The target was a thiol:disulfide interchange protein from Pseudomonadota, one of a family that helps other proteins form disulfide bonds.

Target sequence: MRTLKALLAAASLSFASHAGAQDIKDGRDYTVIATPQATEAPGKIEVVELFWYGCNHCFDFDPLLNKWLKNLPKDVVFRRIPAIFPNGSWAPGARIFYALEATGQLDKLHGEVFDAMHVDRYNLNDPKVLTAWLTKKGIDAQKFMDAYNSFAVQGKVQRSLQLTKGYGINGVPALIVQGKYMPATGAAGSYEDVLVVVDKLIAKVRAEQGKK

The starting design, a minibinder of 67 residues: MREFVAERPGGLRAYAVYDENGEIDYVDFIDAILGKSAPLFILSPYNFESVEEAIEFTEELRERRRR

The two are predicted to dock like this:
């Protein structure tokens, strides 16, 4: 009797250990993208945020995302992609993003664009409003608008449309891990929970790459 | 133009937002219980046949969490 009880206890501990290691689930906590997309960071794990500056949920999420980014592991890269759907109404937000990137203003002004649209209620999609706002920020508005109207930024905007389609997202904010895994944002209890799922997906990808 | 469409059990409120041509641009969701801290999103109608289908999709995601 004591020997059988000890064996059952050992087996129980073994099962509990395996159950405790598996705390995210396909179809519940994340989904697998139907056609996995290539990443742009060889040898690293890529995390992408798809967003839109007009999106209030993206605005609410961005401070938590920025906090999470402060401790990003060295083997992980992060990038933002402004989402564009075929009706094209989100394209002005993408042009702002890529013009900020092209003029080296993105790190300083990304959050300020969100604040301008959601706190101050400026319509930065209107070029006259955008120009006035940039001047207020002490930015060379003409240099910015030259980038904003450039073929280089136009090409980035078209690429953003293709990436939005390729990832197969249904809405924003969306997160993509390794071009393959998408946290189920609408199912989570909080944005913090979404970022916990992202961390676990990073660990999953790390394990997959270590085996091959 | 933003128009209220529906409220579903659990406080899920849906709004249809239309572009300048009167076409649906996106569906916005508010969690009336959790408010702005809720981990919701807006949906593009590109992947849906209707606003109703987008609402059903969002309800399904929330039901998965309860399991």
């Amino acid at each position: 009797m004591r020997t059988l009880k000890a064996l059952l206890a050992a087996a129980s501990l073994s099962f509990a250990s395996h159950a405790g290691a598996q705390d995210i689930k396909d179809g519940r906590d994340y989904t697998v993208i139907a056609t996995p997309q290539a990443t742009e960071a060889p040898g690293k794990i890529e995390v992408v945020e798809l967003f839109w500056y007009g999106c209030n949920h993206c605005f609410d999420f961005d401070p938590l995302l920025n906090k999470w980014l402060k401790n990003l592991p060295k083997d992980v890269v992060f990038r933002r992609i402004p989402a564009i759907f075929p009706n094209g109404s989100w394209a002005p937000g993408a042009r702002i993003f890529y013009a900020l990137e092209a003029t080296g203003q993105l790190d300083k002004l990304h959050g300020e664009v969100f604040d301008a649209m959601h706190v101050d209620r400026y319509n930065l999609n209107d070029p006259k409003v955008l120009t006035a706002w940039l001047t207020k920020k002490g930015i060379d508005a003409q240099k910015f608008m030259d980038a904003y109207n450039s073929f280089a930024v136009q090409g980035k905007v078209q690429r953003s449309l293709q990436l939005t389609k390729g990832y197969g997202i249904n809405g924003v904010p969306a997160l993509i891990v390794q071009g393959k895994y998408m946290p189920a944002t609408g199912a989570a209890g909080s944005y913090e929970d979404v970022l916990v799922v992202v961390d676990k997906l990073i660990a999953k990808v790390r394990a997959e790459q270590g085996k091959k | 133009m933003r128009e209220f469409v529906a409220e579903r059990p659990g406080g899920l409120r849906a709004y249809a937002v239309y572009d300048e041509n009167g076409e649906i641009d996106y569906v916005d969701f508010i969690d009336a219980i959790l408010g702005k801290s809720a981990p919701l999103f807006i949906l593009s109608p590109y992947n849906f046949e209707s606003v109703e289908e987008a609402i059903e999709f969002t309800e399904e995601l929330r039901e998965r969490r309860r399991r």

The site on the target lay around W52, C55, H57 and W90, bordered by loops running from F85 to S89, I169 to P173 and T185 to S190, with Y191 just beyond. The binder met it with its third strand, the long loop that follows, and part of its helix. All structures and binding outcomes described here were computational predictions, and none came from an assay.

## Mutant 1: positions 25, 38 and 43

The binder substitutions were D to T at position 25, A to I at position 38 and L to M at position 43. On the strand, D25 had hydrogen-bonded to target N87 and S89. In the loop, A38 had grazed target Y191, and L43 had rested against target N170.

With these made, the binder was predicted to grip far more loosely than the starting design, which was kept. No reliable bound arrangement emerged. Losing the aspartate's hydrogen bonds may have mattered, but no substitution could be singled out.

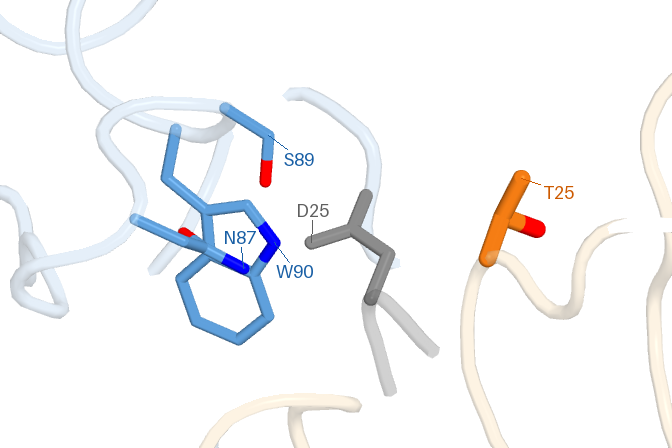
D to T at binder position 25, with the old side chain gray, the new one orange, and target N87, S89 and W90 blue. Each close-up shows one of several predicted models, with close polar atoms joined by dashes; the text counts only contacts that most of the models share.

## Mutant 2: positions 28 and 38

This mutant combined D to Y at position 28 with A to Q at position 38. Strand residue D28 had hydrogen-bonded to target H57, while A38 had only brushed target Y191.

The model said the pair greatly weakened the interface, and it could not place the binder with confidence. A bulky tyrosine may have been a poor replacement for a compact carboxylate beside histidine, though the glutamine could also have interfered.

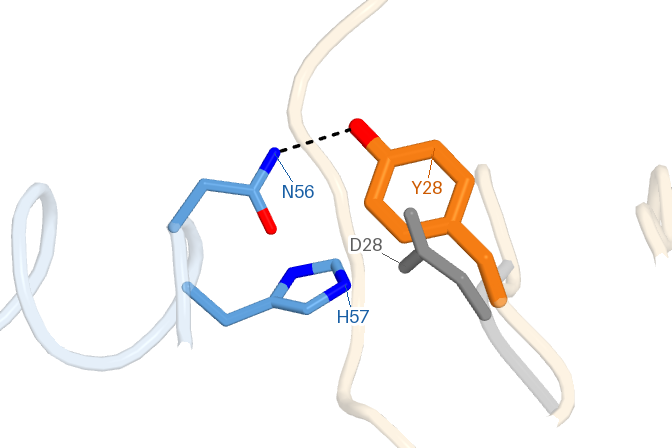
D to Y at binder position 28, with target N56 and H57.

## Mutant 3: positions 25 and 41

D to S at position 25 came with F to D at position 41. D25 had bonded to target N87 and S89, and the loop's F41 had lain against target T185 and G186.

Our model suggested that these substitutions severely hindered recognition, leaving no dependable complex to inspect. Burying a charge where an aromatic ring once sat is usually costly, which offered one explanation. The shorter reach of serine offered another.

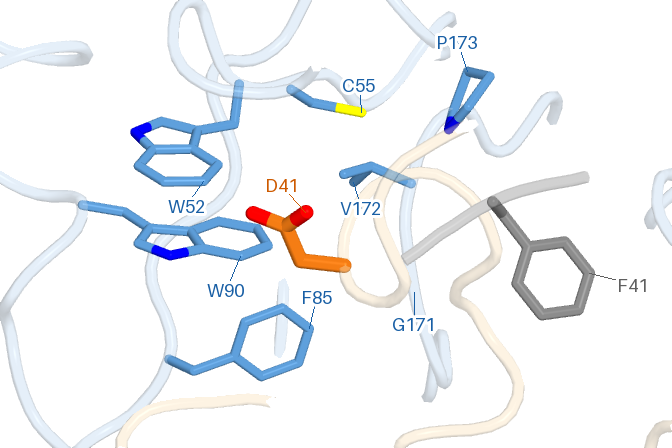
F to D at binder position 41, overlaid on the earlier pose, with target W52, C55, W90 and V172.

## Mutant 4: positions 39 and 42

Two changes were made to the binder's loop: P to A at position 39 and I to V at position 42. P39 had sat along target A188 to Y191. I42 had nestled among target W52, C55, W90 and V172, its backbone hydrogen-bonded to that of V172.

The predicted outcome for binding was an improvement, and this became the best design so far. A39 formed backbone-to-backbone hydrogen bonds with target G186 and G189 while still touching S190 and Y191. V42 kept target C55, W90 and the bond to V172, but no longer reached W52. Unlike proline, alanine has a backbone NH to donate, a plausible source of the gain, although it was not tested alone.

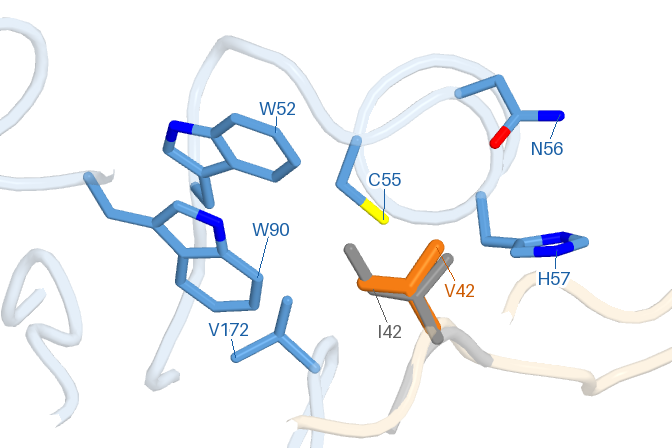
I to V at binder position 42, with target W52, C55, W90 and V172.

## Mutant 5: positions 29 and 38

Next came F to N at position 29 and A to N at position 38. The backbone of strand residue F29 had hydrogen-bonded to target H57, and A38 had lightly touched target G189 and Y191.

Once these were made, the binder was expected to hold far more loosely than the best design so far, and its placement was uncertain. Asparagine could in principle make the same backbone bond, so the ring may have helped position the strand, or position 38 may have lacked room.

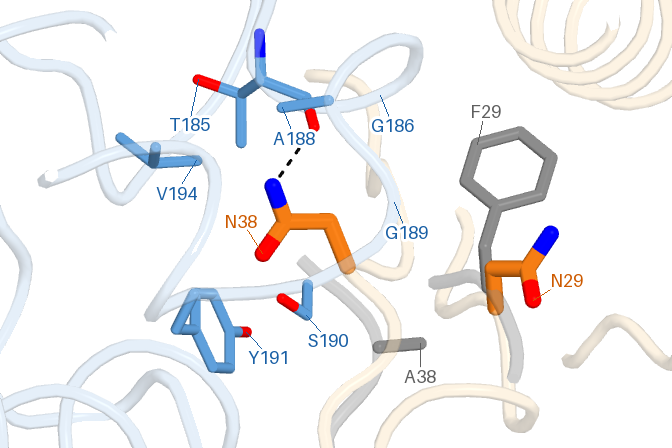
A to N at binder position 38 and F to N at position 29, with target G189, S190 and Y191.

## Mutant 6: positions 39 and 43

This mutant carried A to G at position 39 and L to H at position 43. A39 had bonded to the backbone of target G186 and G189, and L43 had leaned on target N170.

According to the model, the interface became much weaker. The binder shifted: the G39 backbone now bonded to target H57 and Y191, while H43 touched target F85 and paired with the N170 backbone. Binder L40 lost its bond to target Y191, and L34 and F41 also lost contacts. Glycine's flexibility may have let the loop slip, and the new contacts apparently did not compensate.

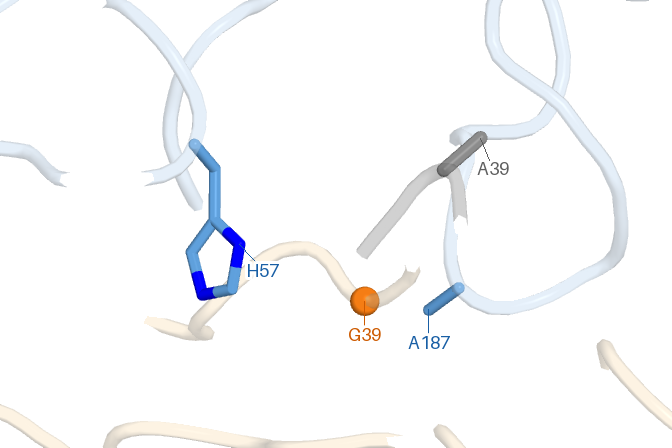
A to G at binder position 39, with the old binder overlaid on the new pose and target H57 and A187 shown.

## Mutant 7: positions 36, 40 and 41

The loop received K to P at position 36, L to M at position 40 and F to M at position 41. K36 had touched target D60. L40 had contacted target G186 and bonded through its backbone to Y191, while F41 had covered target V172, T185 and G186.

Our model suggested enhanced recognition, and all three substitutions were carried forward. Both methionines kept their predecessors' contacts, with M40 adding target H57 and M41 adding target G171. P36 only skimmed target D60. Flexible nonpolar side chains may have fitted this uneven surface well, and proline may have steadied the loop, but their shares were not separated.

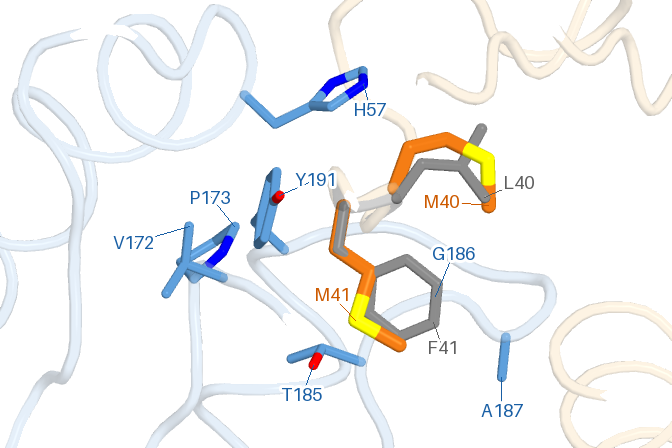
F to M at binder position 41 and L to M at position 40, with target H57, V172, T185 and G186.

## Mutant 8: positions 34 and 57

The changes were L to F at position 34, in the loop, and F to S at position 57, in the helix. L34 had rested on target G189, and F57 on target N170.

The computed outcome was a steep decline in binding. Neither new residue stayed in contact with the target, and binder R64 left target G27. Serine was probably too small to stand in for the ring, while phenylalanine may have fitted poorly in the leucine's space.

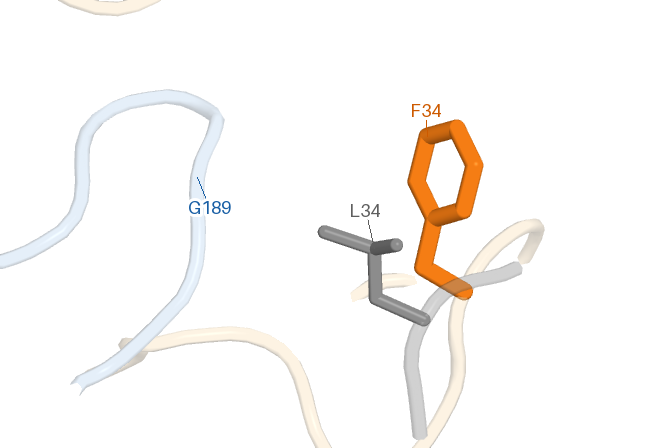
L to F at binder position 34, with target G189.

## Mutant 9: positions 29 and 34

Here F to N at position 29 was paired with L to Q at position 34. F29 had offered its backbone to target H57, and L34 had lain against target G189.

With both in place, the predicted grip was far looser than that of the best design so far, and no convincing complex formed. Both mutants containing N29 had now fared badly, hinting that the ring mattered, although each had a second substitution.

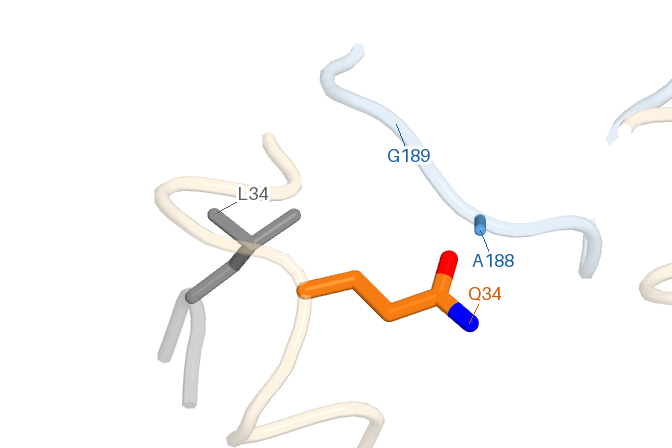
L to Q at binder position 34, overlaid on the earlier pose, with target A188 and G189.

## Mutant 10: positions 44, 48 and 64

The substitutions were S to N at position 44, F to Q at position 48 and R to L at position 64. In the loop, S44 had touched target F85 and paired with the backbone of target N170, a residue that F48 also contacted. Helix residue R64 had reached target G27.

The model said this set sharply weakened the interface. None of the new residues held a lasting target contact. Binder D25 gained a bond to target N87, but L34 lost target G189, and M40 and M41 lost target G186. Disturbing the contacts around target N170 may have unsettled the wider loop.

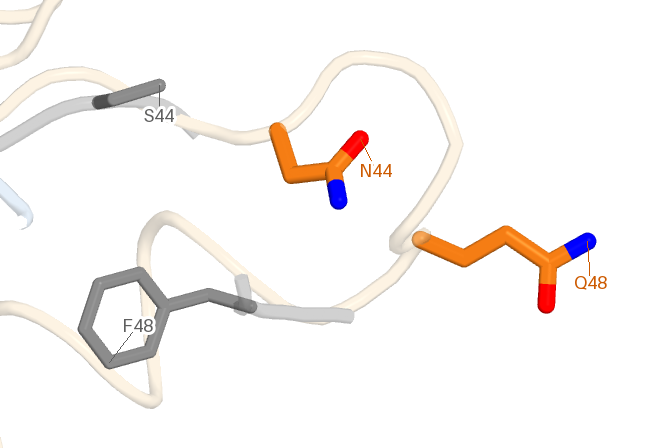
S to N at binder position 44 and F to Q at position 48, with the old binder overlaid on the new pose and no target residue near enough to draw.

## Mutant 11: positions 41 and 42

M to F at position 41 and V to I at position 42 restored two starting residues. M41 had touched target G171, V172, T185 and G186, and V42 had sat against target C55 and W90.

Our model suggested that recognition was essentially unaffected, so the best design so far stood. F41 touched only target T185 and G186, whereas I42 added packing against target W52 and V172 and kept the backbone bond. Either both positions tolerated these nonpolar alternatives, or a gain at one offset a loss at the other.

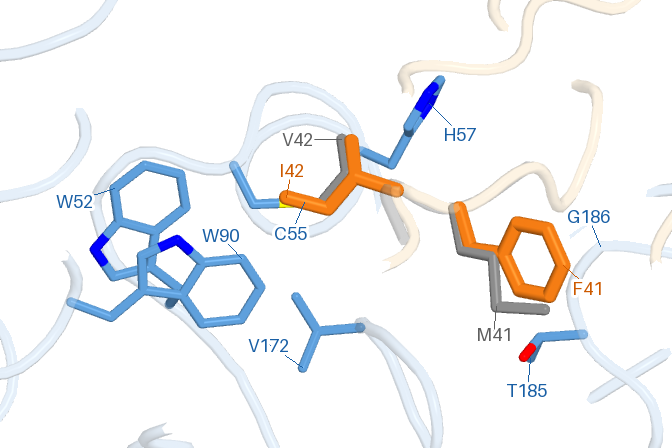
V to I at binder position 42 and M to F at position 41, with target W52, C55, W90, V172 and T185.

## Mutant 12: positions 26 and 64

The binder was changed by Y to L at position 26 and R to S at position 64. Strand residue Y26 had pressed against target W52, and R64 against target G27.

The predicted result was a large decline in binding, with no trustworthy placement. Leucine may not have reproduced the broad contact of an aromatic ring with tryptophan, but losing the arginine could also have contributed.

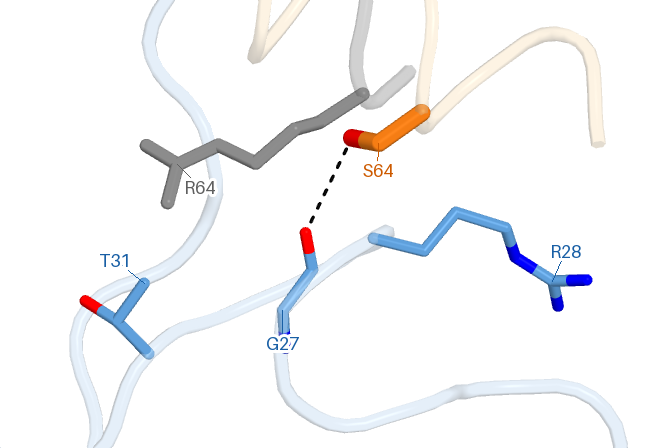
R to S at binder position 64, with target G27, R28 and T31.

## Mutant 13: positions 40 and 42

This mutant had M to H at position 40 and V to K at position 42. M40 had contacted target H57 and G186, and V42 target C55 and W90. Their backbones had bonded to target Y191 and V172, respectively.

Once these were made, the binder was predicted to grip much more loosely, and the model could not settle on a bound position. A lysine charge in that largely nonpolar pocket was a likely cause, with the histidine's part unknown.

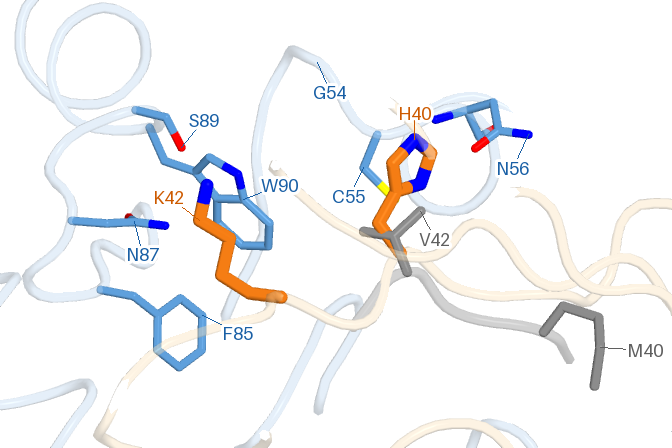
V to K at binder position 42 and M to H at position 40, overlaid on the earlier pose, with target C55, F85 and W90.

## Mutant 14: positions 25 and 29

The strand received D to P at position 25 and F to Y at position 29. D25 had hydrogen-bonded to target S89, and the F29 backbone to target H57.

The model reported a far weaker interface, too uncertain to show new contacts. Proline lacks a polar side chain and often distorts strands, making it the likelier suspect, though the tyrosine was not tested separately.

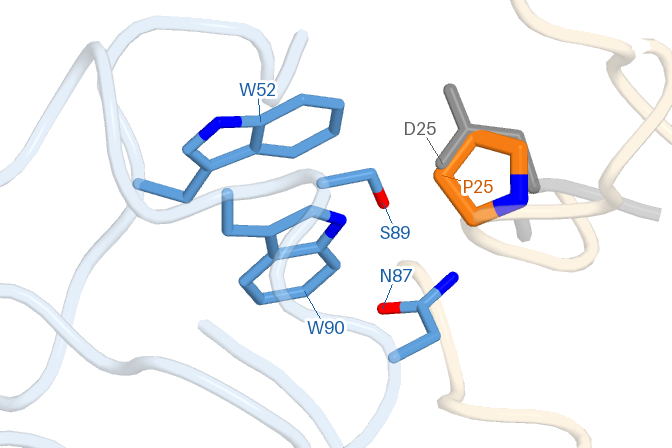
D to P at binder position 25, with target W52, N87, S89 and W90.

## Mutant 15: positions 37 and 65

S to K at position 37 accompanied R to A at position 65. Loop residue S37 had paired backbone to backbone with target Y191. On the helix, R65 had touched target A187 and formed a salt bridge with target D29, while lying near the positive charge of target R28.

Our model suggested that the pair enhanced recognition, and it became the best design so far. K37 kept the backbone bond, and A65 only grazed target R28, A187 and A188. Relief of charge repulsion may have outweighed the lost salt bridge, although a contribution from the lysine could not be excluded.

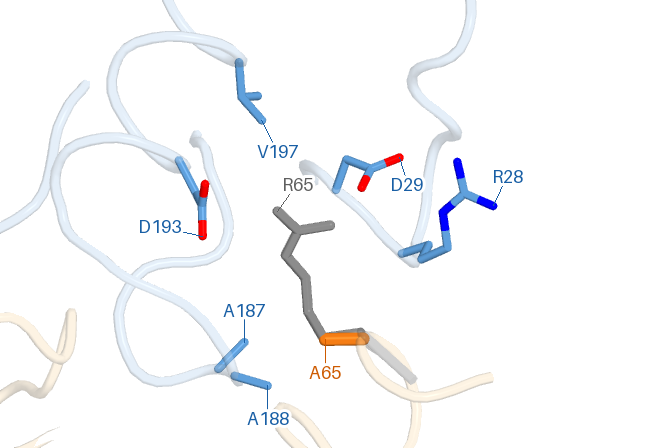
R to A at binder position 65, with target R28, D29, A187 and A188.

## Mutant 16: positions 39, 42 and 61

The changes were A to E at position 39, V to A at position 42 and L to Y at position 61. A39 had bonded to target G186 and G189, V42 had sat against target C55 and W90, and helix residue L61 had touched target A187.

The modelled outcome was a severe decline in binding. E39 now touched target H57 and bonded through its backbone to Y191, giving up the earlier bonds. A42 lost the pocket and the bond to target V172. Y61 gained contacts with target A184 and T185, including a hydrogen bond, but these apparently could not make up for the loop's lost anchors.

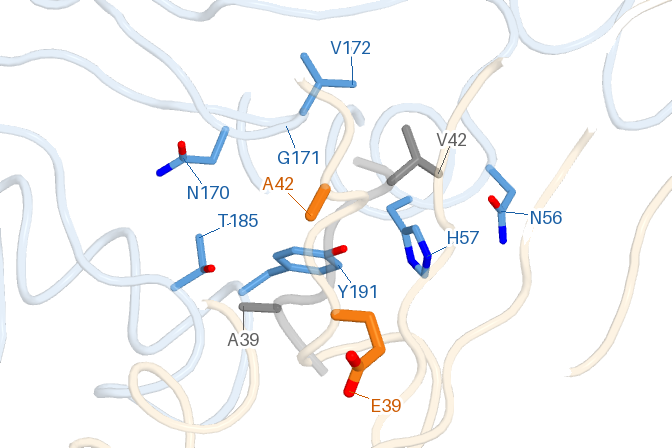
A to E at binder position 39 and V to A at position 42, with target H57, N170, G171, V172 and Y191.

## The resulting design

Mutant 15 was the best overall, predicted to bind far better than the starting design through a confidently modelled interface. It carried A39 and V42 from mutant 4, P36, M40 and M41 from mutant 7, and its own K37 and A65.

Final sequence: MREFVAERPGGLRAYAVYDENGEIDYVDFIDAILGPKAAMMVLSPYNFESVEEAIEFTEELRERARR

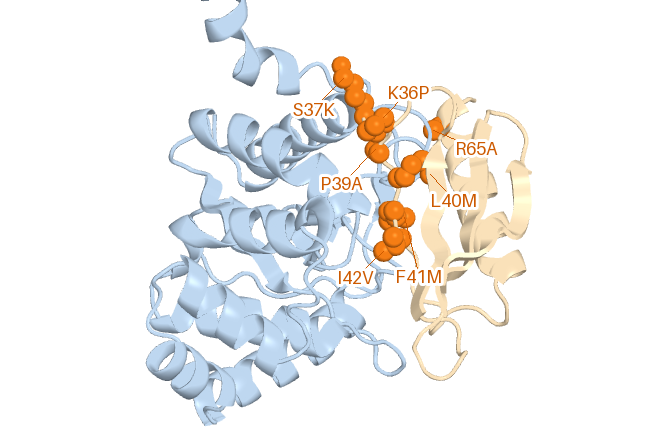
The whole final complex, with the target pale blue, the binder pale orange and the side chains that differ from the start as orange spheres.

Because every mutant combined substitutions, preferences at single positions remained inferences. The predictions favored a binder loop held by its backbone, with positions 37, 39 and 40 bonding to the target between G186 and Y191, position 42 to target V172, and position 44 to target N170. They favored alanine at 39, methionine at 40, methionine or phenylalanine at 41, and valine or isoleucine at 42 against target C55 and W90.

Around that loop, the favored designs kept binder D25 and D28 for hydrogen bonds to target S89 and H57, aromatic Y26 and F29 on the strand, and L34 against target G189. They also kept binder L43, S44, N47, F48 and F57 around target N170, and R64 by target G27, while the best had a small neutral residue at 65 near target R28. The predictions argued against charges at binder positions 39, 41 and 42, glycine at 39, alanine at 42, larger side chains at 38, and proline at 25.